Q: The target is a tyrosine-protein phosphatase domain-containing protein from Sauria: LPHGPSAPEMQQELKEVGKEQSKVEAELPANVSKNRYPHVLPYDHSRVRLSQLGEEPHSDYINANFIPGYSSPREFIVTQGPLKKTIEDFWRLVWEQGVCTVIMLTVGMENGRVLCDHYWPSESSPVTYGNLRVDLLSQSSADEWTLRAFKLWHETLREERRVSHLHYTAWPDHGIPES

The starting minibinder is: MKEKLRKEEVIDVLEALAAAFLYQGDEGRAKAFRDNLREELRALREEGLIDLSDEEIDEVAREYEKRLEKLAKIYR

Computed backbone of the complex, before any changes:
């Protein structure tokens, strides 16, 4: 049987799902440092665009793109684990796209390691990320999952929203030899 | 600390996980998760994160299987 990943037609089908396969914005010098991995980049056609920050060029870039879901072709947003310099951009993404639920995977894109900075307030003290003040309202934990409720306050718009955060913290056998 | 997921939220989360696995090209992980899902949901109930009956857990698992099948075709 031929190897599917190397077949030209399979690569072309993936490109046609996205219509364009270019990654120009992700590769711009101004945006290179915003990517956790240089080989994991969003395509231009599906990237999620942030609102421009005043006159700042390239401030609309975040390593994130829409992907199909069961109900629609742009149902979900996938994004890298936020970097220290992109944490504000992450929360701006959450706000601007009306995200109600964030799912964080411990088994990330590389061998199940958590590969992101701590981008949320882990204590009851709120943290401000750019124009958004984020409060941890509640937290419930189980072996594999931590469920958090956040309140977001937009300081300029003076609007409030709730966001659920589900953190998949471990496979069943990680760090728990006996229960 | 009484955050719990409702049935609809569980289904949405599971679909998102399936889409994420498939987007990464890891259909095997999505299928492995499918095979263990009922047991995982029972564990979550025991831990207090969901409040679903056995019938509801089976319903959620079947819904995941259905959505995974469709999503797998979309991502291939």
């Amino acid at each position: 049987l031929p190897h599917g990943p190397s077949a030209p037609e399979m690569q072309q089908e993936l490109k046609e799902v996205g219509k364009e396969q270019s990654k120009v914005e992700a590769e711009l010098p101004a945006n290179v440092s915003k990517n956790r991995y240089p080989h994991v980049l969003p395509y231009d056609h599906s990237r999620v665009r942030l609102s421009q920050l005043g006159e700042e060029p390239h401030s609309d870039y975040i390593n994130a793109n829409f992907i199909p879901g069961y109900s629609s072709p742009r149902e979900f947003i996938v994004t890298q684990g936020p970097l220290k310099k992109t944490i504000e951009d992450f929360w701006r993404l959450v706000w601007e796209q009306g995200v109600c639920t964030v799912i964080m995977l411990t088994v990330g894109m590389e061998n199940g390691r958590v590969l992101c900075d701590h981008y949320w307030p882990s204590e009851s003290s709120p943290v401000t990320y750019g124009n958004l003040r984020v409060d941890l309202l509640s937290q419930s934990s189980a072996d594999e999952w931590t469920l958090r409720a956040f309140k977001l306050w937009h300081e300029t718009l003076r609007e409030e929203r709730r966001v659920s955060h589900l953190h998949y913290t471990a496979w069943p056998d990680h760090g728990i030899p006996e229960s | 600390m009484k955050e719990k997921l409702r049935k609809e939220e569980v289904i949405d989360v599971l679909e998102a996980l399936a889409a994420a696995f498939l987007y990464q090209g890891d259909e095997g992980r999505a299928k492995a998760f499918r095979d263990n899902l009922r047991e995982e949901l029972r564990a979550l109930r025991e831990e207090g994160l969901i409040d679903l009956s056995d019938e509801e857990i089976d319903e959620v698992a079947r819904e995941y299987e259905k959505r995974l099948e469709k999503l797998a075709k979309i991502y291939r």

A: All structures here are computer models, so every effect on binding is a prediction rather than a measurement.

Q: What does E3K+A16N do to the starting binder, our reference? E3 hydrogen-bonds to the target's S138 and S140 and touches L147, while A16 in helix 1 rests on target F76.

A: The modelled interaction gets much weaker, and the binder moves. K3 loses those bonds and faces the like charge of target R162. N16 wedges a polar amide among the target's F76, T101 and I103, a largely nonpolar patch. Either swap could be responsible.

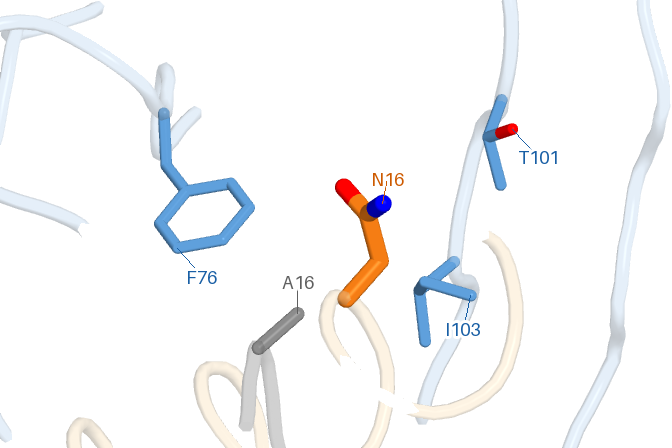
A16N beside target F76, T101 and I103, with the old side chain gray, the new one orange and target residues blue. Here and below, any dashes link polar atoms that lie close in one sampled model; a bond that most other predictions lack is treated as absent in the text.

Q: And A19D+Q24E, both in helix 1? A19 lies against target F76, and Q24 has no consistent partner.

A: This variant is predicted to diminish binding. D19 meets target I67 instead, E24 finds no partner, and binder Y75 loses its hydrogen bond to target P68's backbone. A charge probably suits these hydrophobic neighbors poorly, though the swaps can't be separated.

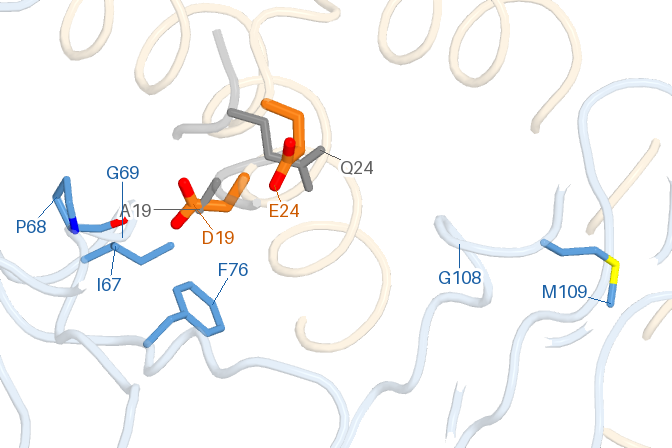
A19D and Q24E with target I67, P68 and F76.

Q: What about E15V+A16E? Binder E15 touches target Y70 and F76 and hydrogen-bonds to Y70's backbone, but sits near the similarly charged E75. A16 touches F76.

A: The pair is predicted to be harmful. The binder repositions, V15 falls out of contact, and E16 presses against target F76, T101 and I103. Position 16 may again be too confined and oily for a larger polar group.

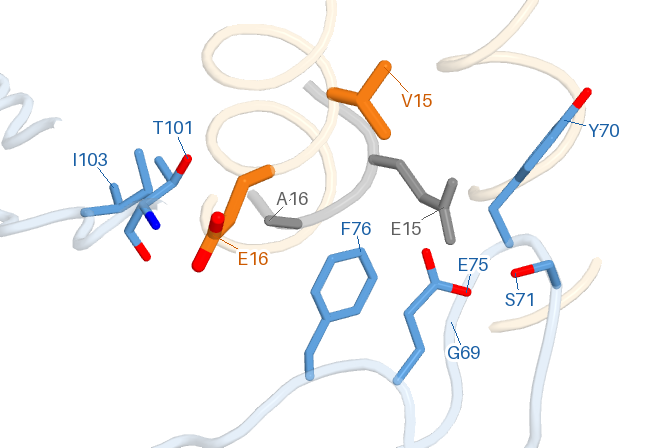
E15V and A16E near target Y70, E75, F76 and I103.

Q: How does A19G+R67P fare? A19 contacts target F76, and R67 in helix 3 leans on target Y70.

A: It is predicted to diminish binding sharply. Both new residues only graze those rings, and the binder settles differently. Glycine and proline both tend to destabilize helices, which may compound the lost contact.

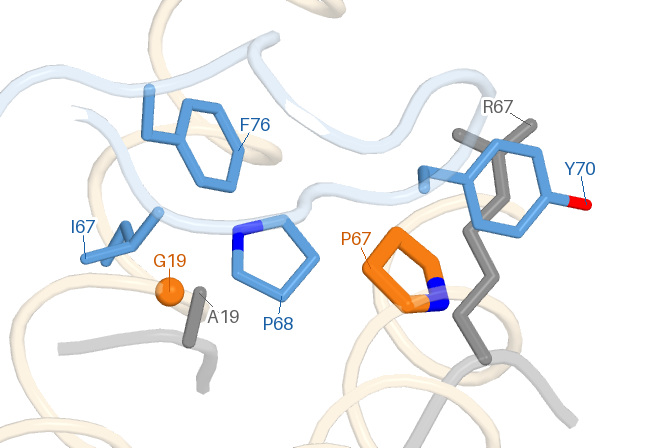
A19G and R67P with target Y70 and F76.

Q: And Y23F+R67M? Y23 in helix 1 hydrogen-bonds to target N65 and touches I67 and V78, while R67 lies along target Y70.

A: The modelled interaction gets weaker, with some movement of the binder. M67 still reaches Y70, but F23 retains only I67. Losing the hydroxyl that bonded to N65 is a plausible cause, though it isn't isolated.

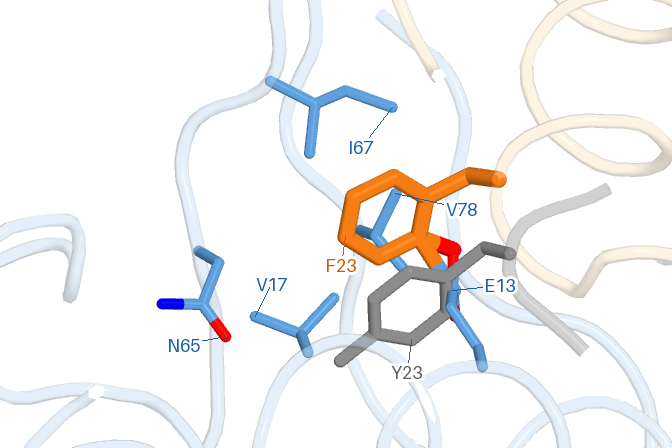
Y23F near target N65, I67 and V78.

Q: What happens with V13G+E15N? V13 in helix 1 nestles against target I103 and L166, and E15 contacts target Y70 and F76.

A: They are predicted to be harmful together. N15 hydrogen-bonds to target E75, but G13 only brushes target T101 and I103, and the binder slides. Removing a hydrophobic side chain and loosening the helix may outweigh the new bond.

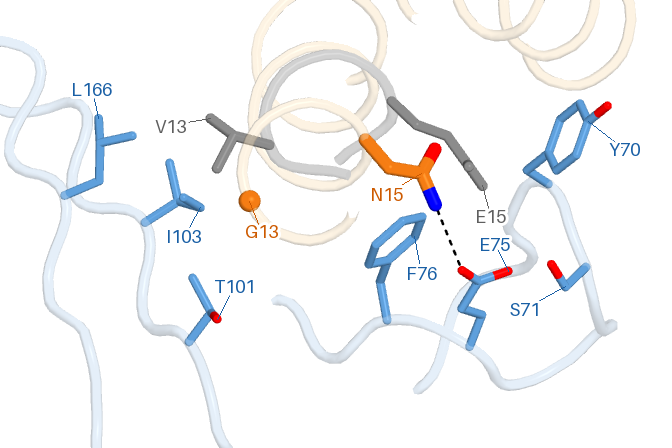
V13G and E15N with target E75, F76, I103 and L166.

Q: What about D12K+E40K? D12 in helix 1 only skims target F76, and E40 in helix 2 is near another acid, target E144.

A: This variant is predicted to boost binding and becomes the reference. K12 forms a salt bridge with target E75, and K40 forms one with E144. Offering opposite charges to the target's acids probably helps, though each lysine's share is unknown.

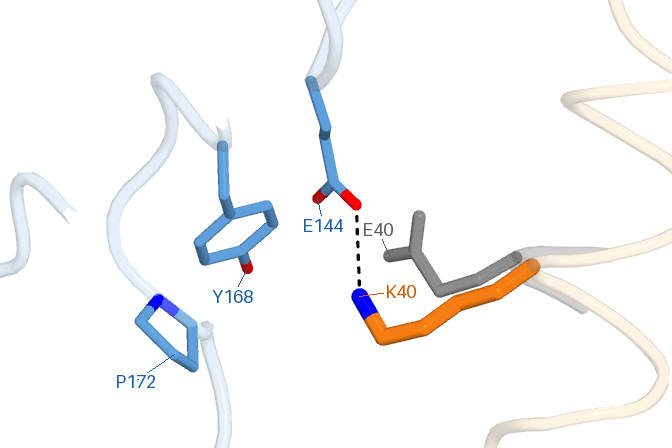
E40K beside target E144, Y168 and P172.

Q: And L17I+A20N in helix 1? L17 touches target L105 and W145, while A20 has marginal contact with target I67 and L105.

A: Predicted binding is essentially unchanged, so the reference stays. I17 preserves both contacts, as a similar hydrophobic residue might, and N20 hardly engages. The K40 salt bridge disappears, suggesting that it is not indispensable.

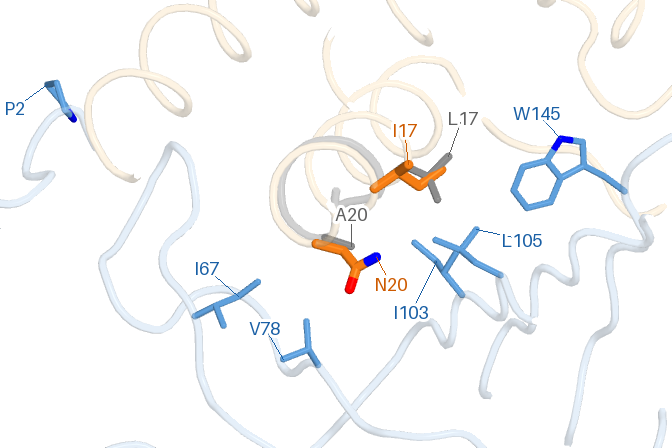
L17I and A20N with target I67, L105 and W145.

Q: How about V13A+L44M? V13 sits against target I103 and L166, and L44 in helix 2 against target W145.

A: The pair is predicted to be harmless, with no gain to carry forward. M44 still covers W145, while A13 scarcely reaches its partners. Binder E3 loses its hydrogen bonds, but binder E47 gains one to target D143's backbone and binder L49 reaches W145, perhaps compensating.

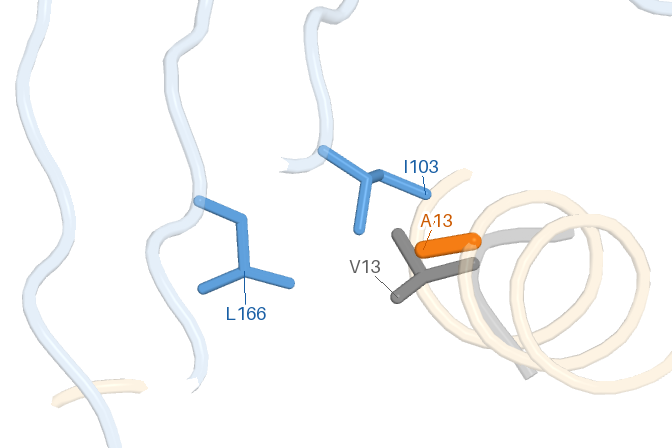
V13A facing target I103 and L166.

Q: What does E15D+F21R do? E15 has its backbone bond to target Y70 and its contact with F76. F21, also in helix 1, just brushes target L105.

A: The modelled interaction gets stronger, making this the reference, with both lysines retained. D15 keeps F76 but loses Y70 and remains near target E75. R21 lies against target W171, and the binder's A20 and N36 now reach target W171 and I176. Arginine pairs well with aromatic rings, so this added surface may explain the gain.

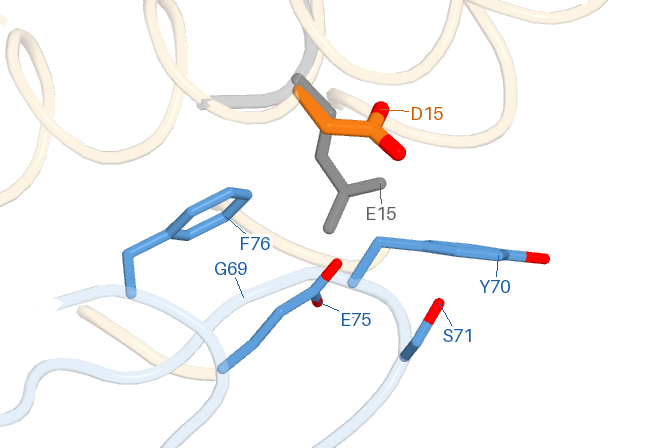
E15D near target Y70, E75 and F76.

Q: And A16P+L49K? A16 rests on target F76, and the binder's loop residue L49 touches target A142 and L147.

A: This is predicted to be very harmful. No reliable bound arrangement emerges, so new contacts can't be described. Proline could disrupt helix 1, and lysine brings a charge to a nonpolar spot.

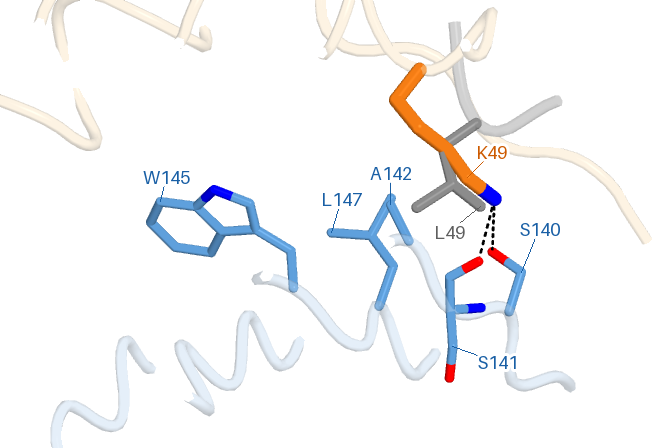
L49K with target A142, W145 and L147.

Q: What about D15E+L44M? D15 touches target F76 near E75, and L44 contacts target W145.

A: The modelled interaction holds about steady, and the reference stands. E15 recovers its bond to target Y70's backbone, and M44 keeps W145. Either acid seems acceptable at 15, which hints that R21 drove the earlier gain.

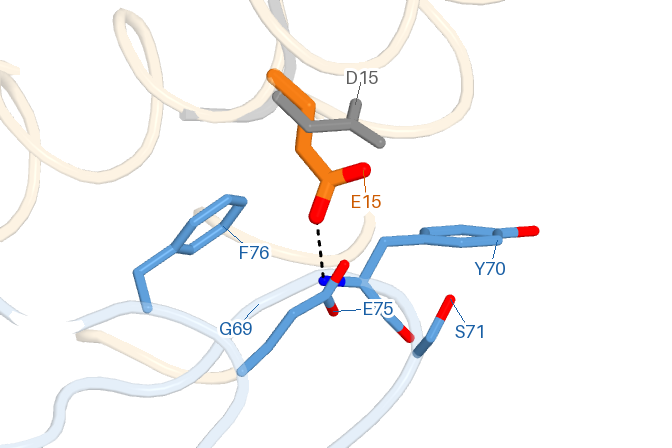
D15E beside target Y70, E75 and F76.

Q: How does V13A+R21F fare? V13 now touches target I103, W145 and L166, and R21 touches target W171.

A: It is predicted to diminish binding. A13 makes only faint contact, F21 finds no lasting partner, and the binder's A20 and N36 lose their contacts. Since V13A was tolerated alongside L44M, losing the arginine is the likelier cause.

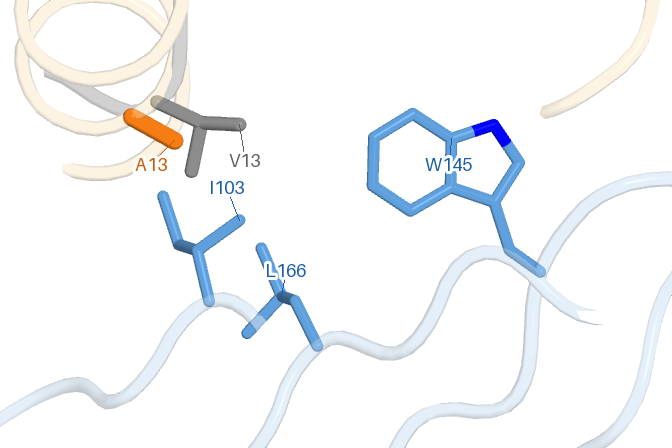
V13A with target I103, W145 and L166.

Q: And R21F+L44M, where the old residues touch target W171 and W145, respectively?

A: The modelled interaction gets weaker. M44 maintains its contact, but F21 is disengaged, and the binder's hold on target W171 and I176 goes. L44M appeared in two neutral variants, so the evidence again points to R21.

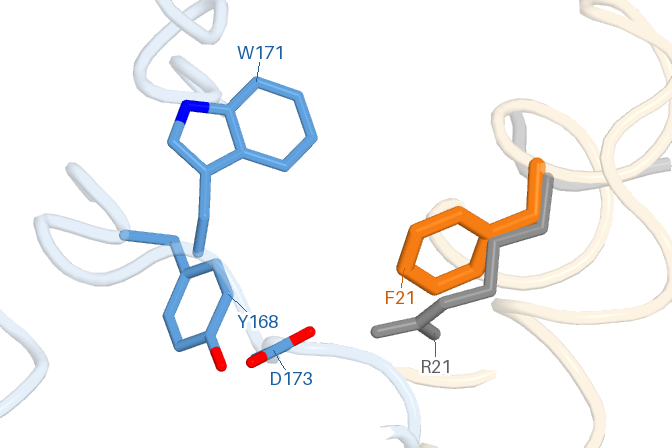
R21F near target Y168, W171 and D173.

Q: What happens with L17F+A19V? L17 contacts target W145, and A19 contacts target F76.

A: The swaps are predicted to be harmful. F17 reaches target L105, W145, Y168 and W171, and V19 adds target I67, yet the binder's N36 and K40 lose target I176. The extra bulk may keep helix 2 from seating, although the contacts alone don't settle it.

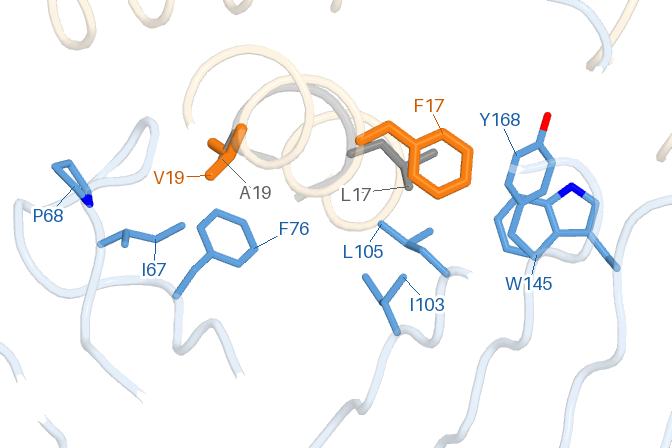
L17F and A19V with target I67, F76, L105, W145 and Y168.

Q: Which design comes out best overall?

A: The one carrying D12K+E15D+F21R+E40K. It is predicted to bind far better than the start, with a confidently modelled interface: MKEKLRKEEVIKVLDALAAARLYQGDEGRAKAFRDNLREKLRALREEGLIDLSDEEIDEVAREYEKRLEKLAKIYR

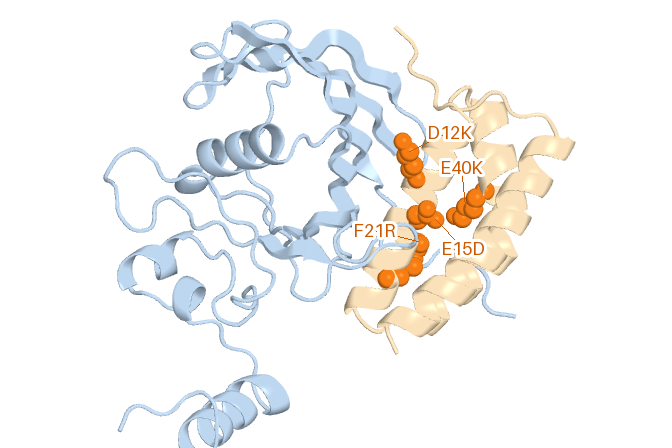
The final complex, with the target pale blue, the binder pale orange and side chains that differ from the start as orange spheres.

Q: What does this target want from a binder?

A: The predictions favor a hydrophobic face on helix 1: valine at 13 against target I103 and L166, though alanine can be tolerated, small alanines at 16 and 19 against target F76, and leucine or isoleucine at 17 against target W145. Leucine or methionine at 44 also covers W145, with binder L49 nearby and helix 3 lying along target P68 to Y70.

Around that core, they favor arginine at 21 for target W171, tyrosine at 23 for target N65, glutamate at 3 for target S138 and S140, and either acid at 15. Lysines at 12 and 40 suit the target's E75 and E144, although only K40's salt bridge persists in the final model.

Because the swaps came in pairs, the cautions are inferences: avoid glycine or proline within the helices, larger polar residues at 16 and 19, lysine at 3 or 49, and added bulk at 17 and 19 together.